Mutating a helical minibinder against a Funneliformis protein

The target is 8562_t:CDS:1 from Funneliformis, or possibly one domain of it: MRKIIEFIIKYINNDKVKFNQEVARLLQAFIIDGHLNVPHAIDPVTMYNELSSTNRPPRTRLTHTRGVLRVTVSQQARQIQINDYNVISRATDMLKKAMTLSESEDYQYLSSQVNFIIKRQS

The starting binder has 67 residues: SVDLEALERDRPEVSEVAADLALGLIEQSDGGESVEAAVRAGSRLFEAMMSRIVRRQAEEAERRRRQ

The site is mostly helical, with a nonpolar surface formed by target A24, L27, I31, M94 and A98. Nearby are the basic R90 and K97, the acidic E103, and a loop carrying M99 and T100. The binder meets it with two helices, the first including V17, D20 and L21, the second L45, M49, R52 and R56. All structures and binding effects here are computed, and none has been measured in a laboratory. Each variant is built on the best design so far, the incumbent, and compared with it.

We begin with L21V+L45Y. Binder L21 rests on target A24, and L45 lies against A24, L27 and I31. The predicted effect is unfavorable for binding. The variant cannot be placed reliably on the target. Valine may be too short or tyrosine too bulky for this shared patch, but the pair cannot be separated, and the starting design stays.

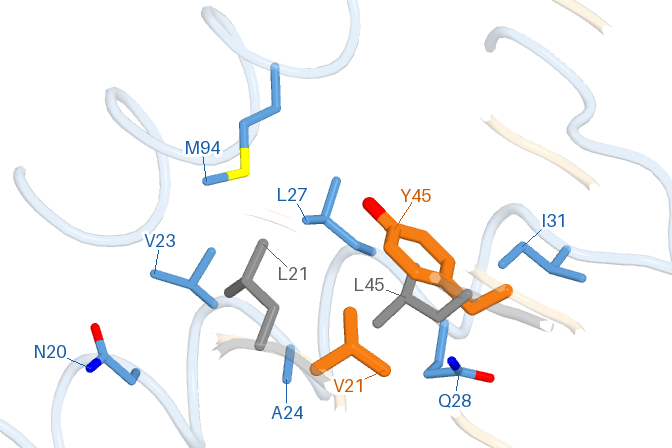
L21V+L45Y near target A24, L27 and I31, with old side chains in gray, new ones in orange and target residues in blue. In every panel, a dashed line is a polar contact in that particular model; the text goes by what most predictions agree on, which may be fewer bonds.

Next is A19S+R44Q. Binder A19, in the first helix, touches target I8, while R44, in the second, only grazes G34. Think of this pair as a large predicted upgrade to binding. Q44 now leans on target I32, S19 has no consistent partner, and contacts with target I4, F7 and I31 drop away elsewhere. A shorter, uncharged side chain may sit more comfortably by I32, though neither mutation is tested alone. Both go into the new incumbent.

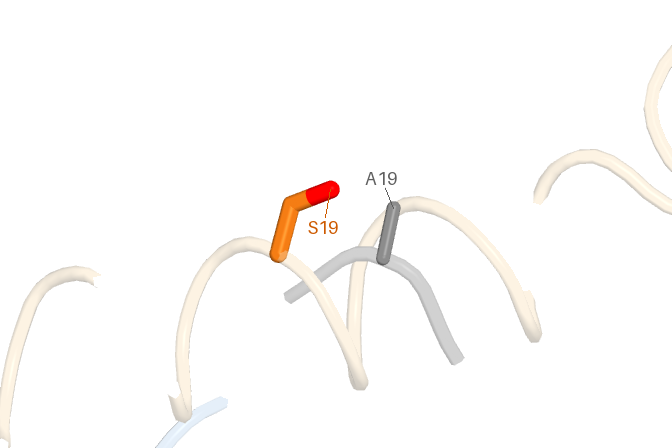
A19S, with the old binder laid onto the new pose and no target residue close enough to draw.

R52P changes a second-helix arginine that lies against target I31 and A98, hydrogen-bonds to the A98 backbone and forms a salt bridge with E103. In the model, this variant engages the target far less strongly than the incumbent does. No dependable pose emerges. Proline can supply neither polar interaction and probably distorts the helix as well.

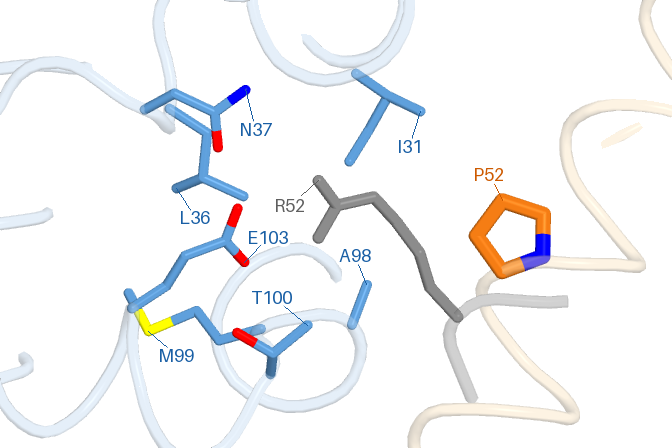
R52P laid onto the earlier design's pose, near target I31, A98 and E103.

One turn along, R56D replaces an arginine that hydrogen-bonds to the backbone of target M99. Swapping it in is expected to leave a much weaker binder. Its position on the target becomes uncertain. Aspartate is short and cannot donate a hydrogen bond to a backbone carbonyl, which plausibly explains the loss.

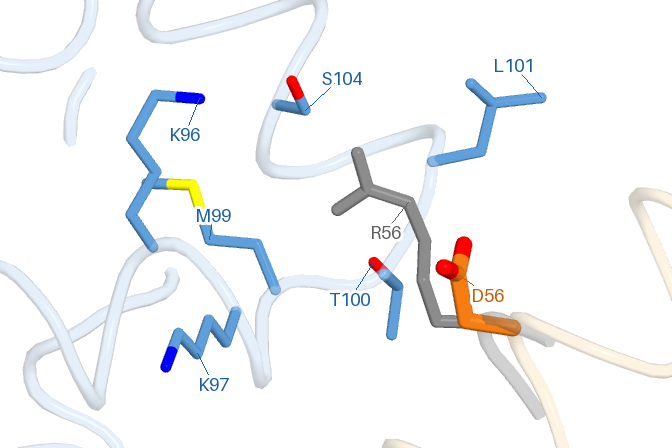
R56D beside target K96, M99 and L101.

R52H returns to the arginine spanning target I31, A98 and E103. Applied to the incumbent, it is predicted to disfavor binding heavily. Again the complex is poorly defined. Histidine is gentler on a helix than proline, so the likely problem is its short reach and largely absent charge. R52 stays.

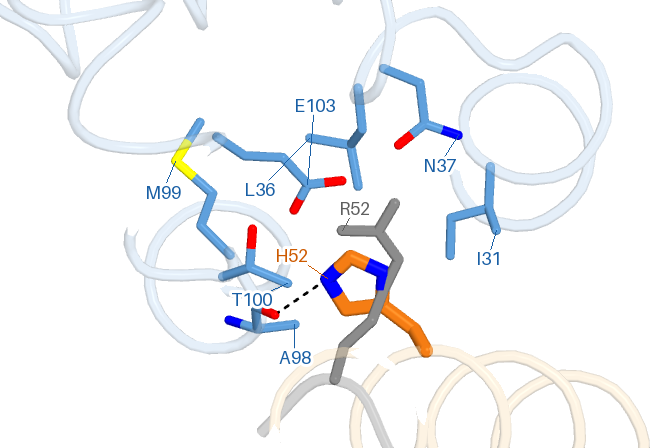
R52H near target I31, A98 and E103.

D20A alters a first-helix aspartate that touches target V17 and N20, hydrogen-bonds to N20 and makes a backbone hydrogen bond with Q21. The computed effect is favorable for binding. A20 nestles against N20 and Q21, while binder E8 and S15 reach target F7 and binder E16 reaches Y11. Perhaps the hydrogen bonds did not repay the cost of partly burying a charge, and alanine also stabilizes helices. D20A is carried forward.

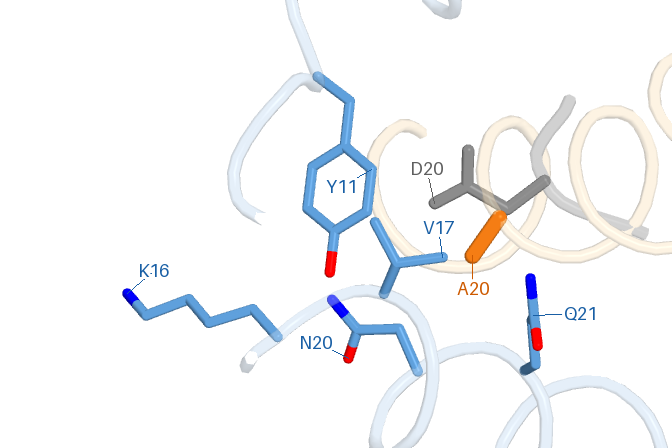
D20A beside target V17, N20 and Q21.

Now consider S19P+L45M. In this incumbent, binder S19 touches target F7 and I8, and L45 sits on A24 and L27. Think of the pair as a major downgrade to predicted binding. The model finds no convincing arrangement. Proline could kink the first helix and methionine could fit the nonpolar patch less well, but this variant cannot apportion the blame.

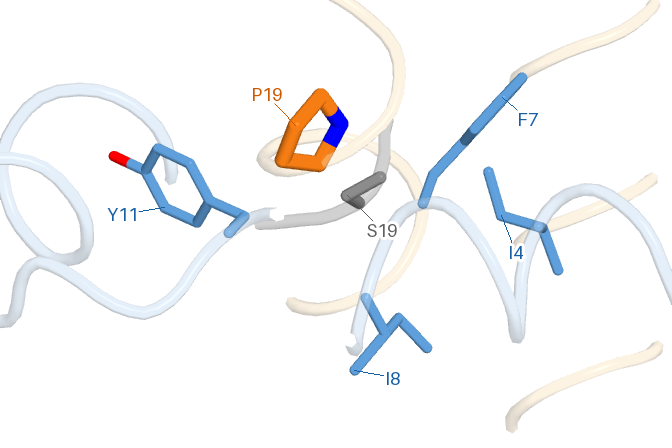
S19P laid onto the earlier design's pose, near target F7 and I8.

R40V+M49W mutates two second-helix residues. R40 touches target M1, and M49 lies among L27, I31, M94 and A98. This variant is modelled as engaging the target far less strongly than the incumbent. V40 finds no regular partner. W49 keeps I31, M94 and A98 and hydrogen-bonds to the M94 backbone, but loses L27. The binder shifts, gaining contacts near its N-terminus while its E13 leaves target M94. I suspect the rigid indole is too large here, although R40V may contribute.

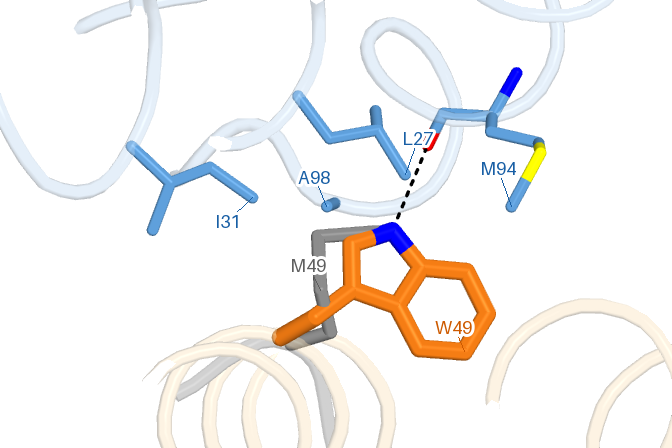
M49W among target L27, I31, M94 and A98.

L45M alone tests the leucine resting on target A24 and L27. The swap is predicted to leave a far weaker binder, with no trustworthy pose. This mutation therefore suffices for a loss like that of S19P+L45M, leaving the proline's effect unknown. Methionine is nonpolar too, so the patch seems to prefer leucine's compact, branched shape, which would also fit the tyrosine variant.

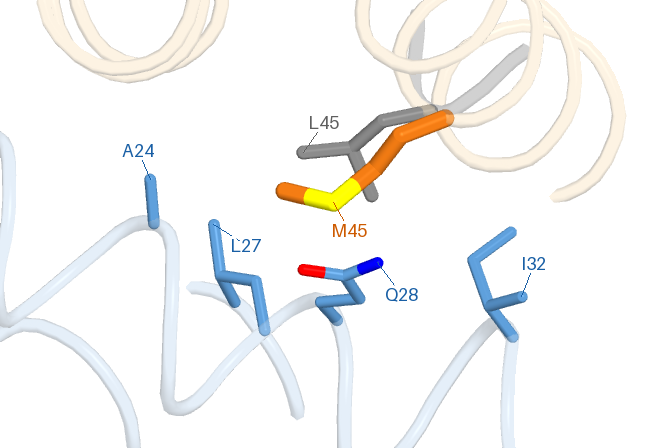
L45M near target A24, L27 and I32.

V14S changes a first-helix valine that only brushes target M94. Applied to the incumbent, it strongly disfavors binding in the prediction. The binder no longer settles in a definite place. So slight a contact does not explain this; valine may instead support the binder's own fold.

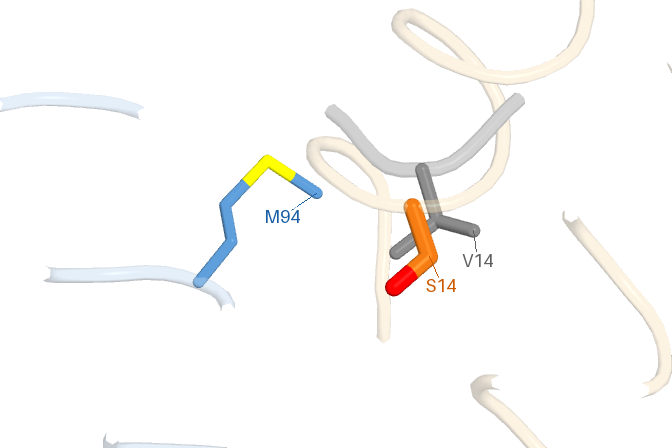
V14S beside target M94.

P12R replaces a first-helix proline with no persistent target contact. The predicted effect is highly favorable for binding. R12 has no persistent contact either, but binder D10 gains a salt bridge with target K97, I53 meets K97, and R56 meets L101. The contacts with target F7 and Y11 that came with D20A disappear. The benefit looks indirect: removing proline may let the helix seat better near K97. This becomes the incumbent.

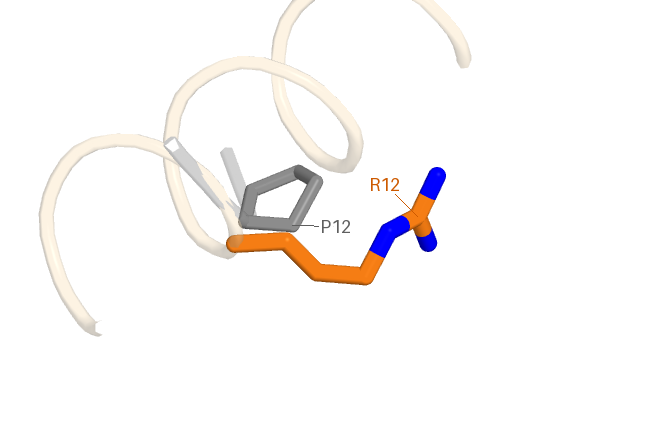
P12R, with no target residue close enough to draw.

In R52K+R55F, binder R52 starts with its contacts to target I31, A98 and E103, and R55 rests on T100. Think of the pair as roughly neutral for predicted binding. K52 keeps the E103 salt bridge and the A98 contact, trades I31 for L36 and gives up the backbone hydrogen bond. F55 still rests on T100. Set beside proline and histidine, lysine suggests that a long, positive side chain is what matters at 52. The incumbent is unchanged.

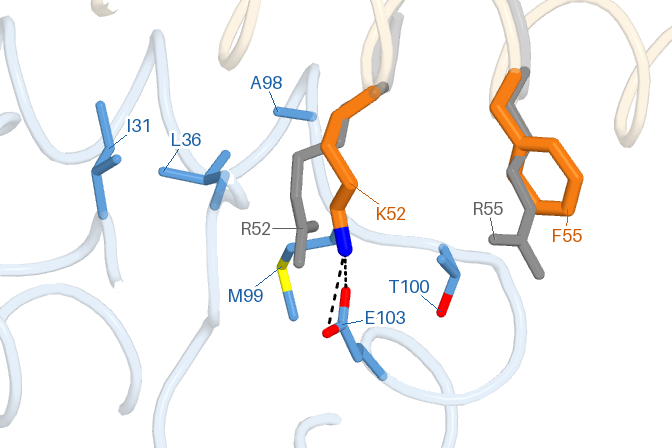
R52K+R55F near target L36, A98, T100 and E103.

E13R+E16V changes two first-helix glutamates. E13 forms salt bridges with target R90 and K97 and touches M94, while E16 skims K16 and N20. The variant is computed to engage the target about as strongly as the incumbent, and is not adopted. R13 keeps M94 but faces like charges, and V16 just reaches N20. Those salt bridges may be worth little in water, or a new one between binder R63 and target E105 may compensate.

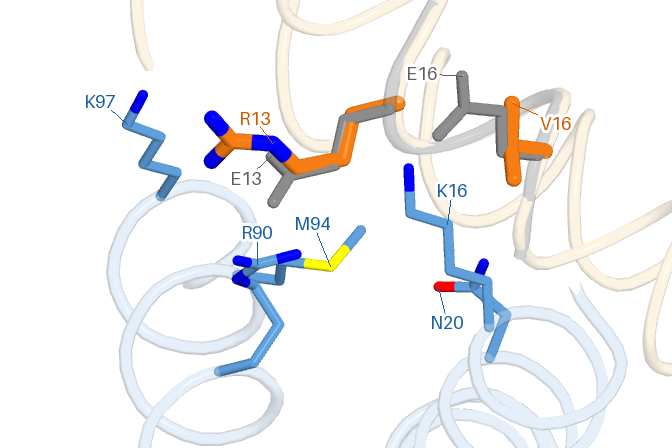
E13R+E16V near target K16, N20, R90, M94 and K97.

Q44E puts a charge on the binder glutamine lying against target I32. Swapping it in is expected to leave an about equally good binder. E44 keeps the contact, suggesting that it depends on the side chain's shape more than on being uncharged. Q44 stays.

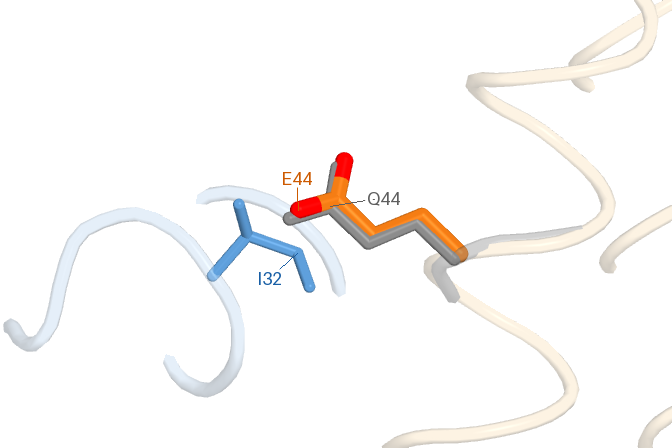
Q44E beside target I32.

E16D shortens the binder glutamate that lightly touches target K16 and N20. Applied to the incumbent, it is predicted to be essentially binding-neutral. D16 only grazes N20, as valine did, so this position appears peripheral. The mutation is not kept.

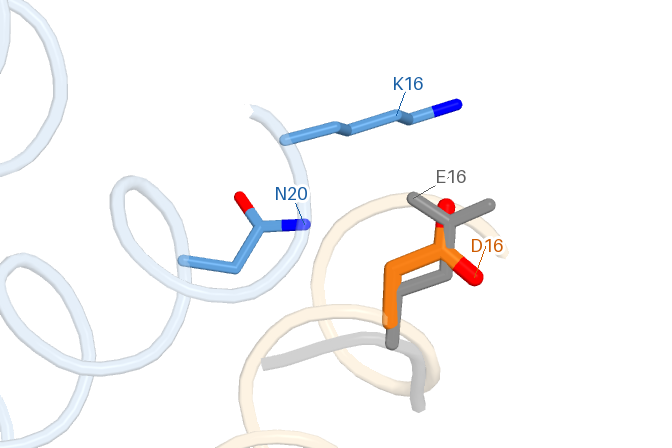
E16D near target K16 and N20.

I26L exchanges a first-helix residue that has no regular target partner. The computed effect is about neutral for binding. L26 also stays clear of the target, and although binder R56 loses its contact with L101, the conservative swap seems tolerated. The incumbent stands.

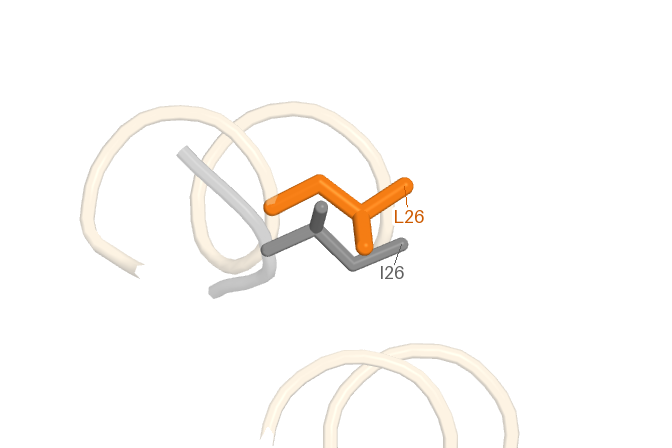
I26L, with no target residue near enough to be shown.

R52E+R56E reverses two charges. Binder R52 holds target I31, A98 and E103, and R56 now hydrogen-bonds to the K96 and M99 backbone and lies against L101. Think of this as a severe predicted downgrade to binding. E52 retains only A98, E56 has no lasting contact, and binder E59 lets go of L101. The two effects are not separable, but glutamates should suit neither backbone carbonyls nor E103, in keeping with the earlier results at both positions.

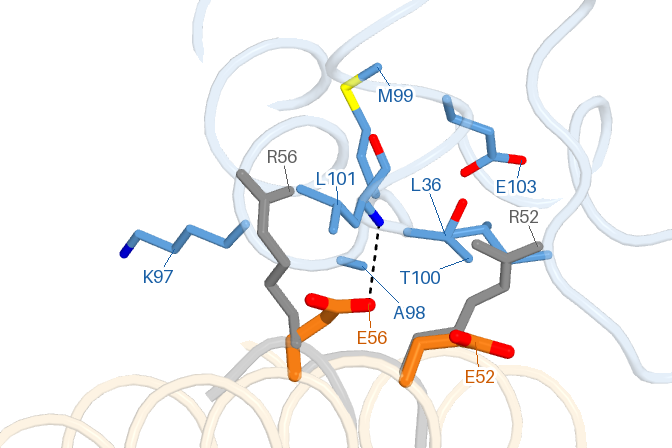
R52E+R56E near target A98, M99, L101 and E103.

The best design overall carries P12R+A19S+D20A+R44Q. It is predicted to bind far better than the start, with a confidently modelled interface: SVDLEALERDRREVSEVASALALGLIEQSDGGESVEAAVRAGSQLFEAMMSRIVRRQAEEAERRRRQ

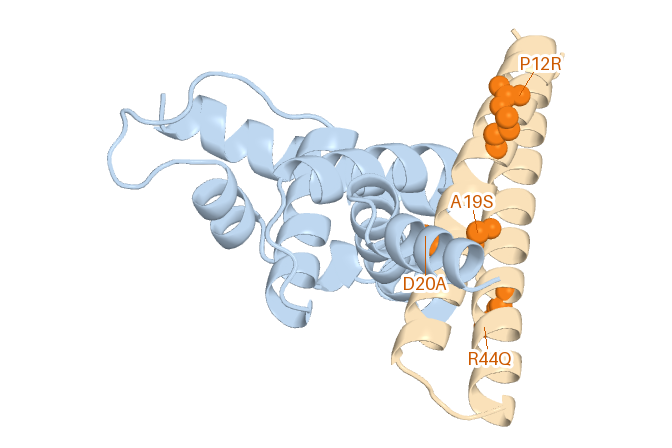
The whole final complex, target in pale blue and binder in pale orange, with side chains that differ from the start as orange spheres.

The predictions favor a closely fitted nonpolar center, with binder V17, L21, L45 and M49 covering target A24, L27, I31, M94 and A98. Leucine at 45 has the firmest support, since even methionine fares badly; the cases for L21 and M49 rest on paired mutations. Beside that center, they favor a long cation at binder position 52 to reach target E103, and arginine at 56 to donate hydrogen bonds to the K96 and M99 backbone. In the first helix they favor alanine at 20, valine at 14 and arginine over proline at 12. Positions 16 and 26 tolerate the changes tried, 44 takes glutamine or glutamate, and 13 and 55 look flexible within the pairs tested. The things to avoid are short or acidic side chains at 52 and 56, aspartate at 20, serine at 14 and, more tentatively, bulky aromatics in the nonpolar center.